Q: The target is a glyoxalase from Bacillales, with the sequence MNMIKGLLHAQITIPTGAEKEARAFYCDVLGLEEVSKPASLIDREGFWLKAGDRTLFVGVSDTEGRNAYLSYEVANIDDMRERLQSYGILLKECKAIPDYERFECFDPFGNILEFIMPISAFTYCS

The starting minibinder is GNEEALEKALEVFKKHLSKEDYEYAKKRMEEFFEEFEEMDEEAEEGDEEILENFANNFYSEMFRNIIKSGVSKEDAKELAKALSGFLEYLLQ

A model of the two together, with the target as the first chain:
Amino acid sequence: MNMIKGLLHAQITIPTGAEKEARAFYCDVLGLEEVSKPASLIDREGFWLKAGDRTLFVGVSDTEGRNAYLSYEVANIDDMRERLQSYGILLKECKAIPDYERFECFDPFGNILEFIMPISAFTYCS
Amino acid sequence: GNEEALEKALEVFKKHLSKEDYEYAKKRMEEFFEEFEEMDEEAEEGDEEILENFANNFYSEMFRNIIKSGVSKEDAKELAKALSGFLEYLLQ
Repeated sequence: MNMIKGLLHAQITIPTGAEKEARAFYCDVLGLEEVSKPASLIDREGFWLKAGDRTLFVGVSDTEGRNAYLSYEVANIDDMRERLQSYGILLKECKAIPDYERFECFDPFGNILEFIMPISAFTYCS
Repeated sequence: GNEEALEKALEVFKKHLSKEDYEYAKKRMEEFFEEFEEMDEEAEEGDEEILENFANNFYSEMFRNIIKSGVSKEDAKELAKALSGFLEYLLQ
């Protein structure tokens, strides 16, 4: 039995005064749902997003780097590519990883997002 | 060519931004273009990633400027598409 049950959330940082731009990217472009800030963190600048069963904290910091690298599993990578391109997001082709299709982009602050989908090498359909 | 691609992107920016915001965006896009062309002329095989990162950094700067300008979401989308179209043309 593993003592660690899993990752609870991830954190990225944005500069002071950039919440509007961050919501434009993460909520409007990516479509992530903003959720309520936990009461124990009411004094932390930033906002919380839901990504599937986990959460992402977009925190304000002027002293931390903007070099987070988070991977987002998607149900349909072609649909995600088309959505991001329709919003004018530059996509970056990545090194091939066996059994996955993926691409990257940057958020407006330098954080890297990977979008990734497993590719079945062969699906048995009886 | 590259200068025509820049001009086309600037036409979209002029259409959707205030005069003040357009003049700032134009200055930044022209400065980026000159720097990009200098880097591209000096580029060697294997330097594609450097050029891509330079363009991505500029895209991020301009995306934030577009949002800060306060244009509608539809206008912001048009501006972002013109910007990315220009940058993709330069990187091909």

A: The structures and outcomes discussed here come from a computational model, so they are plausible predictions that no experiment has checked.

Q: The first trial changes the binder's arginine 64 to methionine, in helix 3. What happens?

A: Arg64 lies against the target's Glu21, Pro108 and Phe109 and hydrogen-bonds to the Pro108 backbone. The mutation is predicted to be damaging, and the model cannot place the variant reliably. Methionine keeps a long side chain but probably misses arginine's charged, hydrogen-bonding tip. The starting sequence remains the working design.

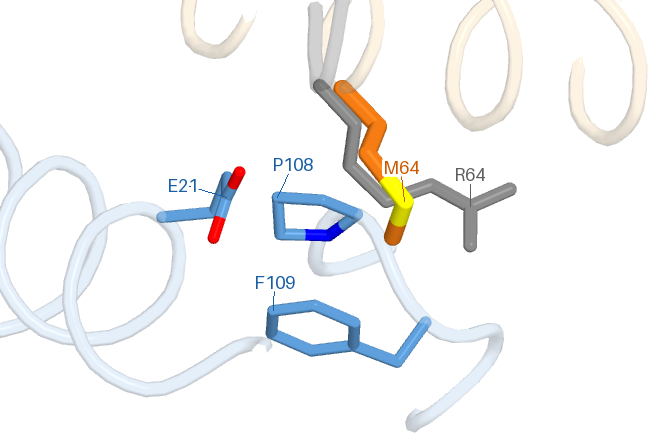
Arginine 64 to methionine, with the old side chain in gray, the new one in orange, and the target's Glu21, Pro108 and Phe109 in blue. The close-ups each come from a single predicted structure, whose polar contacts are dashed; a bond that most other predictions lack is treated as absent in the text.

Q: What about glutamate 49 to isoleucine, also in helix 3?

A: Glu49 only grazes the target's Lys92. Predicted binding is weaker, and the binder's position becomes uncertain. So faint a contact explains little, though an attraction between opposite charges may be lost.

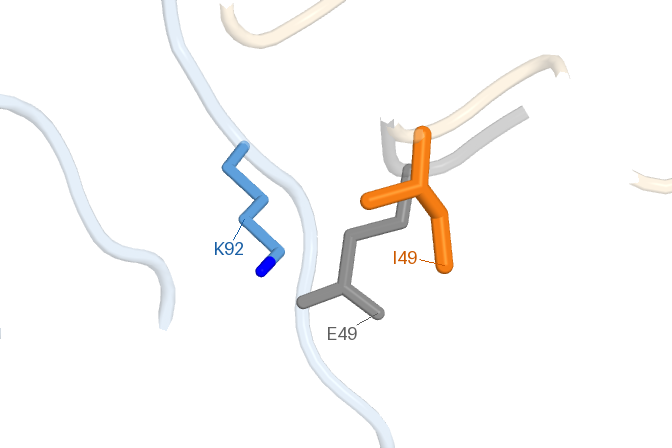
Glutamate 49 to isoleucine, with the target's Lys92.

Q: And lysine 81 to arginine, in helix 4?

A: Lys81 rests on the target's Ser86. Predicted affinity is lower with arginine. It keeps that contact, but the binder's Ser84 loses its hydrogen bond to the target's Gly88 backbone. The bulkier tip may nudge the helix.

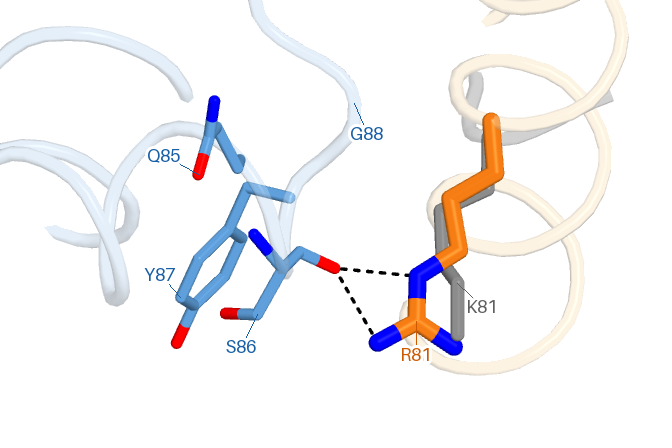
Lysine 81 to arginine, with target residues Gln85 to Gly88.

Q: How does lysine 73 to glutamate fare?

A: Lys73, in helix 4, forms a salt bridge with the target's Asp28. Reversing its charge is predicted to be highly damaging, and no reliable arrangement emerges. Two negative groups would face each other, likely turning attraction into repulsion.

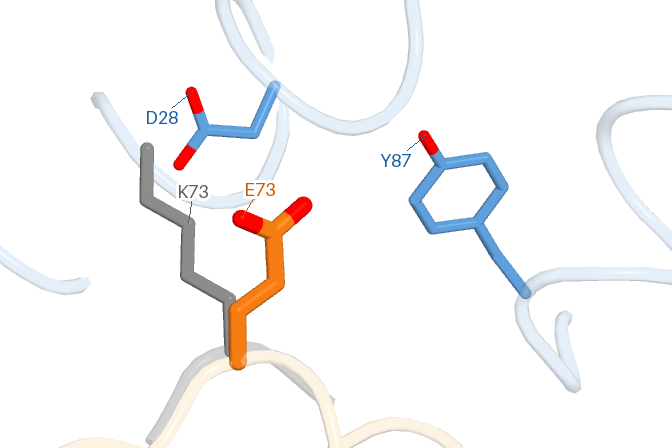
Lysine 73 to glutamate, overlaid on the earlier design's pose, with the target's Asp28 and Tyr87.

Q: What does tyrosine 59 to leucine do?

A: Tyr59, in helix 3, covers the target's loop residues Gly88, Ile89 and Leu90 and hydrogen-bonds to the Gly88 backbone. Predicted binding is much weaker, with no dependable placement. Leucine is hydrophobic, but probably cannot reproduce the fit of a flat ring against this loop.

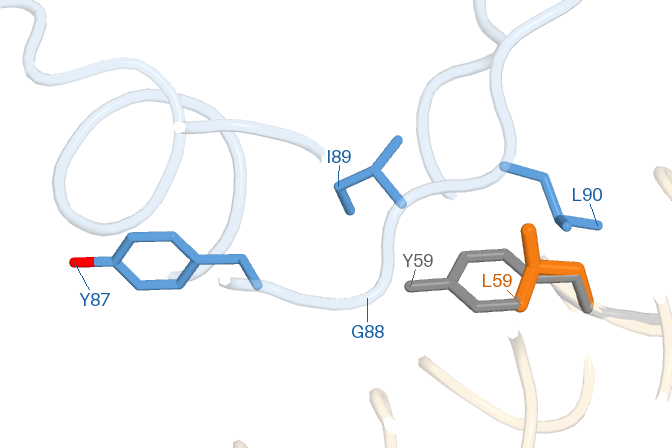
Tyrosine 59 to leucine, overlaid on the earlier pose, with target residues Tyr87 to Leu90.

Q: The next trial combines leucine 87 to proline with glutamate 88 to leucine. What is the result?

A: Both original residues sit in helix 4 and touch the target's Leu90. The pair is predicted to be very damaging, leaving the complex poorly defined. Proline lacks the backbone hydrogen that a helix needs and may distort it, but this trial cannot separate the two mutations.

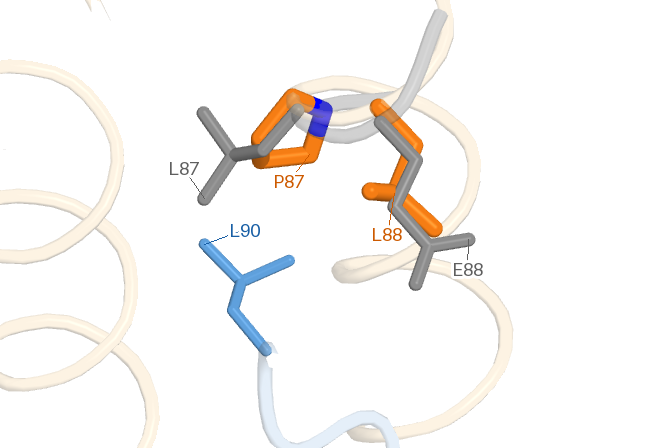
Leucine 87 to proline and glutamate 88 to leucine, with the target's Leu90.

Q: What about glutamate 88 to methionine?

A: Glu88 leans on the target's Leu90, and replacing it lowers predicted affinity. Methionine touches the same residue, so the contacts do not explain the drop.

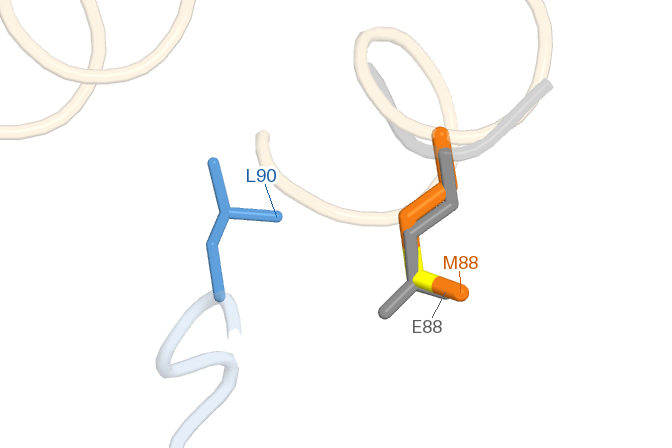
Glutamate 88 to methionine, with the target's Leu90.

Q: And glutamate 88 to aspartate?

A: Again, the contact at stake is with the target's Leu90. Predicted binding is weaker, and the docking is uncertain. Aspartate keeps the charge but is shorter and less suited to a helix, so charge alone seems insufficient.

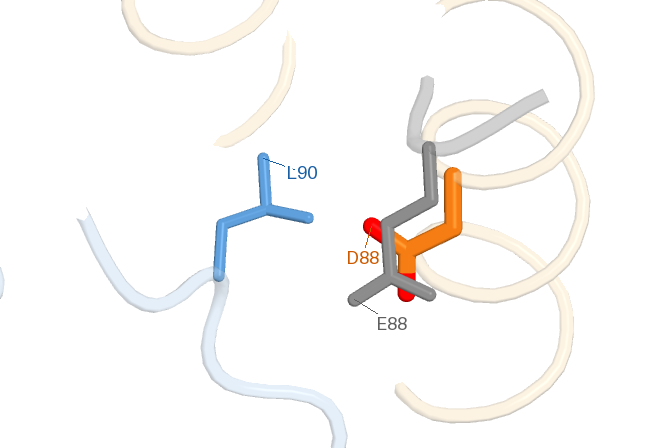
Glutamate 88 to aspartate, with the target's Leu90.

Q: How does tyrosine 59 to glutamate turn out?

A: This removes the ring lying across the target's Gly88, Ile89 and Leu90. Predicted affinity is far lower, and the model finds no convincing fit. Besides lacking a ring, glutamate would bring a negative charge to hydrophobic side chains and a backbone carbonyl, which is probably unfavorable.

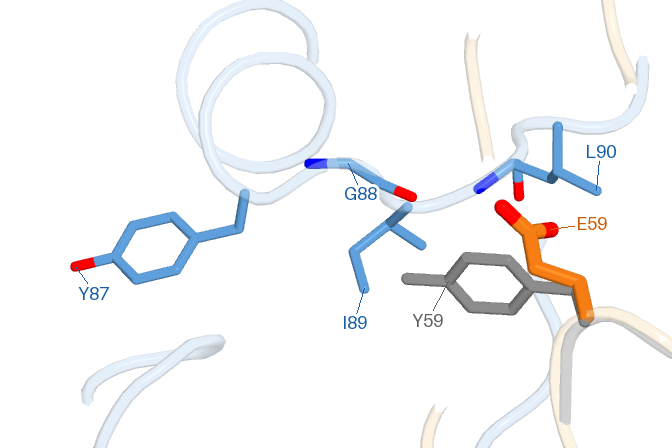
Tyrosine 59 to glutamate, overlaid on the earlier pose, with target residues Tyr87 to Leu90.

Q: What does glutamate 88 to leucine do by itself?

A: In place of the glutamate that meets the target's Leu90, leucine is predicted to be damaging, with no trustworthy pose. The loss is smaller than when proline accompanies it, suggesting that proline adds harm. Glutamate's combination of length and charge may suit this position better than any of these replacements.

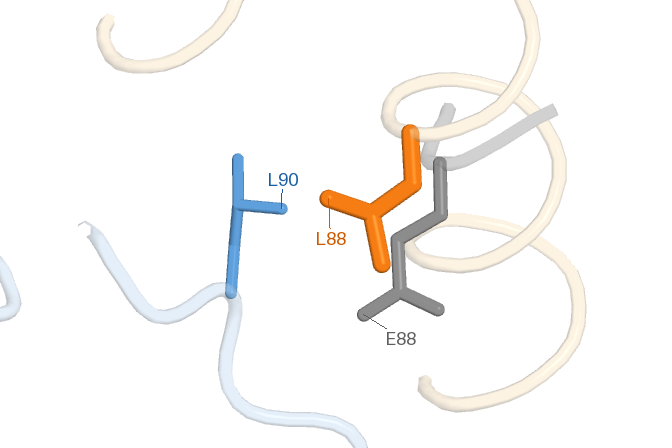
Glutamate 88 to leucine, with the target's Leu90.

Q: What about serine 84 to phenylalanine?

A: Ser84, in helix 4, sits against the target's Gly88 and Leu90 and hydrogen-bonds to the Gly88 backbone. Predicted binding becomes much weaker, and the binder has no clear position. The helix probably passes too close to the loop to fit a large ring.

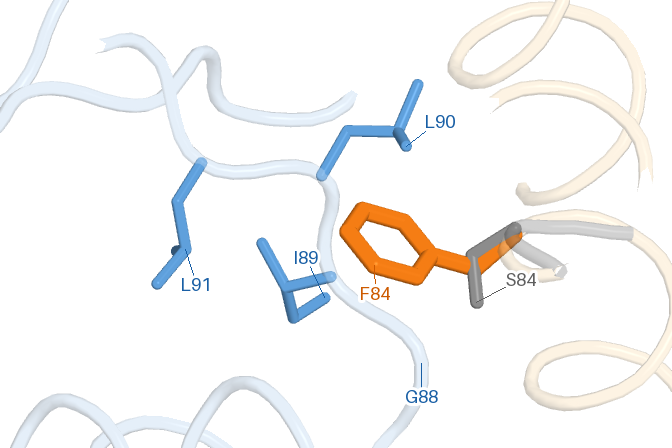
Serine 84 to phenylalanine, overlaid on the earlier pose, with target residues Gly88 to Leu91.

Q: What comes of asparagine 56 to glutamine together with asparagine 65 to alanine?

A: Both are in helix 3, where Asn56 touches the target's Phe106 and Asn65 has no consistent partner. The pair is predicted to be highly advantageous, and this variant becomes the working design. Gln56 still meets Phe106, Ala65 makes no lasting contact, and the binder's Ser60 loses its hydrogen bond to the target's Asp107 backbone. These contacts do not account for the gain. Both new residues favor helices more than asparagine does, which may steady helix 3, but neither can be credited alone.

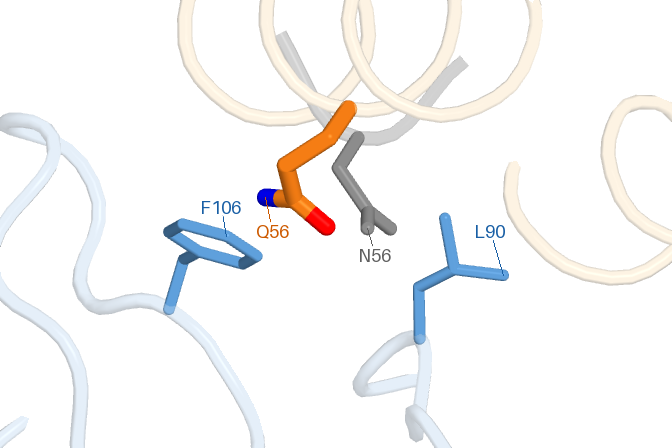
Asparagine 56 to glutamine, with the target's Leu90 and Phe106.

Q: On that design, what does arginine 64 to glutamine do?

A: Here Arg64 contacts the target's Glu21, Pro108 and Phe109, forming a salt bridge with Glu21. Predicted affinity is much lower. Gln64 touches Pro108 and Phe109 and hydrogen-bonds to the Pro108 backbone, but loses Glu21. Other contacts shift too: the binder's Ile67 leaves the target's Lys20, while its Phe63 reaches the target's Ile89. With the methionine result, this suggests that position 64 needs arginine's positive charge and reach.

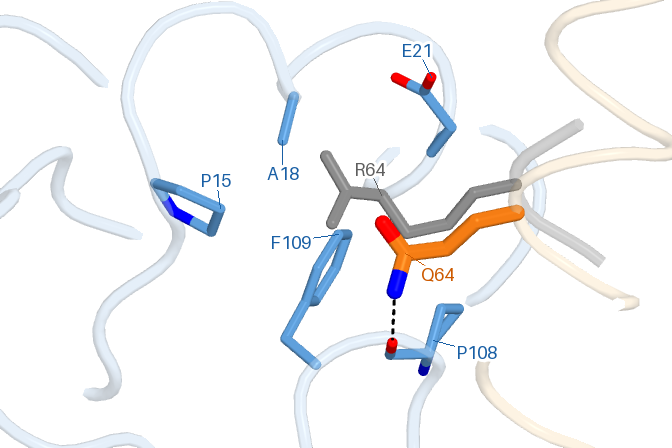
Arginine 64 to glutamine, with target residues including Glu21, Pro108 and Phe109.

Q: And phenylalanine 63 to lysine?

A: Phe63, in helix 3, nestles against the target's Phe25 and Pro108. Lysine is predicted to be severely damaging, and the complex cannot be modelled with confidence. Burying a charge in this hydrophobic patch is likely costly.

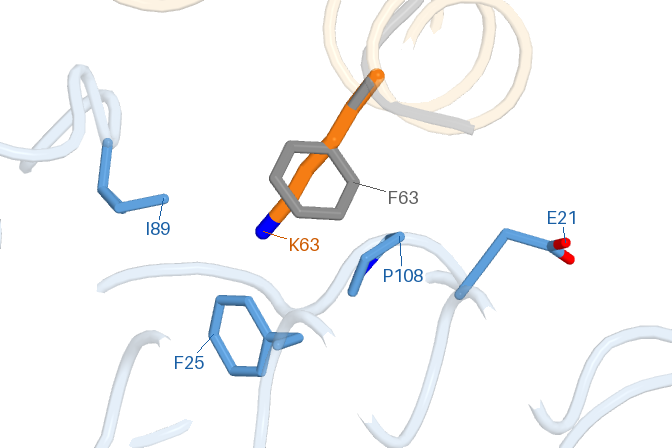
Phenylalanine 63 to lysine, overlaid on the earlier pose, with the target's Glu21, Phe25, Ile89 and Pro108.

Q: How about glutamine 56 to serine along with lysine 81 to glycine?

A: Gln56 touches the target's Phe106, and Lys81 now touches its Ser86 and Gly88. Predicted binding is far weaker, with no settled arrangement. Both mutations remove side-chain surface, and glycine may loosen helix 4, but their shares of the loss are unknown.

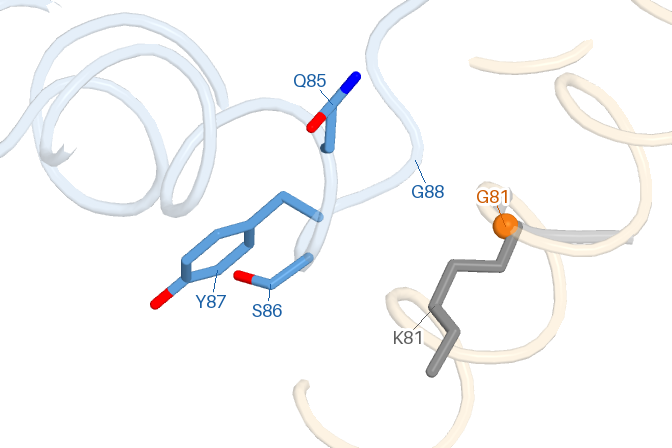
Lysine 81 to glycine, with target residues Gln85 to Gly88.

Q: What happens with alanine 80 to leucine?

A: Ala80, in helix 4, just brushes the target's Tyr87 and Gly88. Predicted binding is stronger, so Leu80 joins the working design. Its own contact stays faint, but the binder's Phe63 gains the target's Val29, and Arg64 regains its hydrogen bond to the target's Pro108 backbone. The benefit may be indirect, through the way the binder's helices fit together.

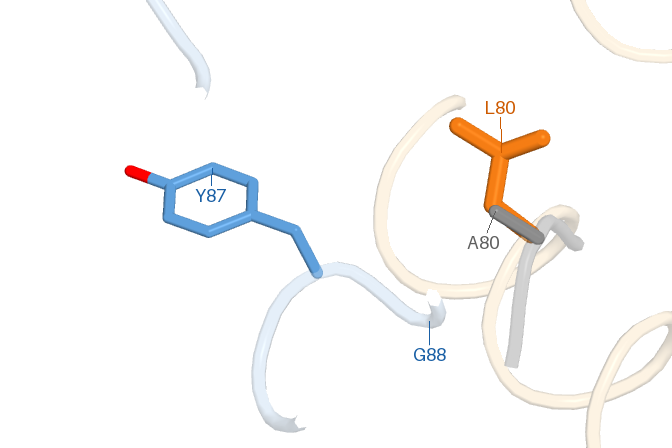
Alanine 80 to leucine, with the target's Tyr87 and Gly88.

Q: What about tyrosine 59 to histidine?

A: Tyr59 still spans the target's Gly88, Ile89 and Leu90, with a hydrogen bond to the Gly88 backbone. Histidine is predicted to be advantageous and is carried forward. It keeps that bond and the contacts with Ile89 and Leu90. Elsewhere, the binder's Phe63 reaches the target's Ile89, Leu87 meets the target's Leu90, and Lys68 hydrogen-bonds to the target's Gly17 backbone, although Ser84 loses its bond to Gly88. A smaller ring may let the neighbors settle closer.

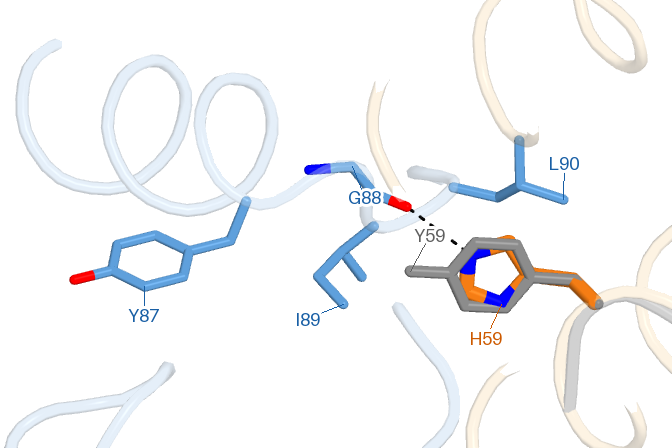
Tyrosine 59 to histidine, with target residues Tyr87 to Leu90.

Q: And phenylalanine 63 to tyrosine?

A: Phe63 now sits among the target's Ala24, Phe25, Val29, Ile89 and Pro108. With tyrosine, predicted affinity is lower. Tyr63 hydrogen-bonds to the Phe25 backbone but loses Ala24 and Val29. The binder gains contacts with the target's Leu90 and Lys92, while its Lys68 loses the target's Gly17 and Glu21. As with lysine, a polar group seems to suit this pocket poorly, perhaps shifting the binder.

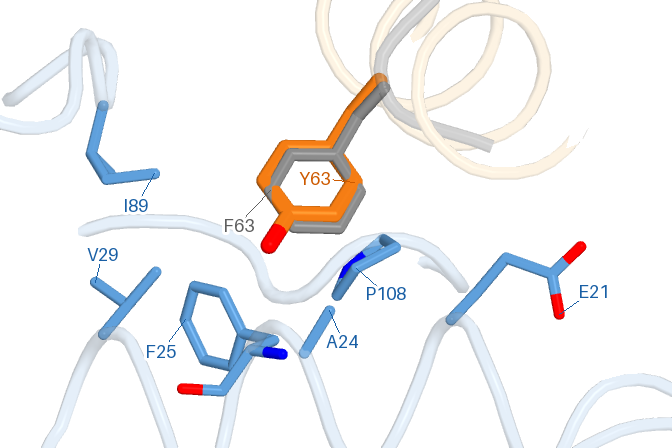
Phenylalanine 63 to tyrosine, with target residues including Ala24, Phe25, Val29, Ile89 and Pro108.

Q: What does histidine 59 to phenylalanine do?

A: His59 hydrogen-bonds to the target's Gly88 backbone and touches its Ile89 and Leu90. The mutation is predicted to be tolerated, with essentially no change, and the working design keeps histidine. Phe59 covers the same loop without that bond. The binder's Ser84 bonds to Gly88 again and Glu49 forms a salt bridge with the target's Lys92, while Phe63 loses Ile89 and Leu87 loses Leu90. The ring appears to matter more than its hydrogen bond.

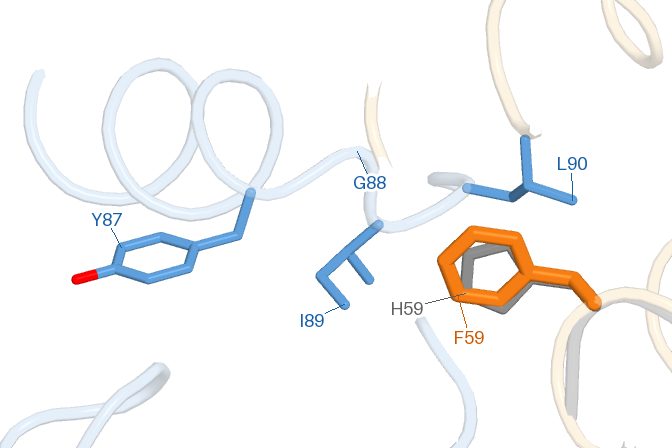
Histidine 59 to phenylalanine, with target residues Tyr87 to Leu90.

Q: Which design comes out best overall?

A: It carries asparagine 56 to glutamine, tyrosine 59 to histidine, asparagine 65 to alanine and alanine 80 to leucine. Its interface is confidently modelled, and its predicted binding is much stronger than at the start. Its sequence is GNEEALEKALEVFKKHLSKEDYEYAKKRMEEFFEEFEEMDEEAEEGDEEILENFAQNFHSEMFRAIIKSGVSKEDAKELLKALSGFLEYLLQ

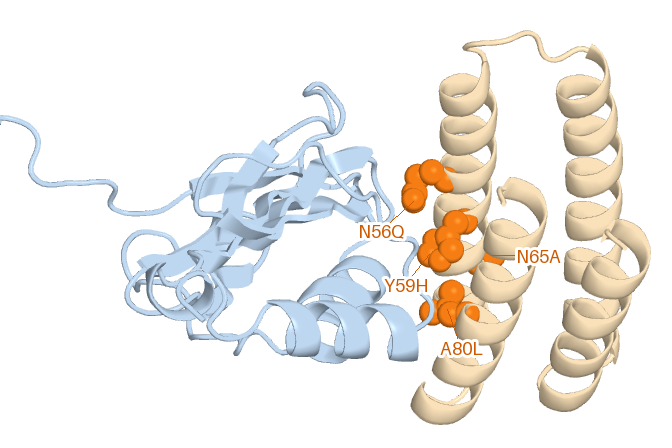
The final complex, with the target in pale blue, the binder in pale orange, and side chains that differ from the start as orange spheres.

Q: What does this target want from a binder?

A: The predictions favor an interface carried by helices 3 and 4. Binder position 63 prefers phenylalanine for the hydrophobic pocket around the target's Phe25 and Pro108. Position 59 prefers a ring, especially histidine or phenylalanine, against the target's Gly88 to Leu90 loop. Arg64 and Lys73 supply positive charge near the target's Glu21 and Asp28.

Around these, the predictions favor a small residue at 84, leucine at 80, lysine at 81, glutamate at 49 and 88, and Gln56 with Ala65 as a pair. They argue against polar groups at 63, losing the ring at 59, removing or reversing the charges at 64 and 73, and bulk at 84. Proline and glycine in helix 4 also look risky, though each appears only alongside another mutation.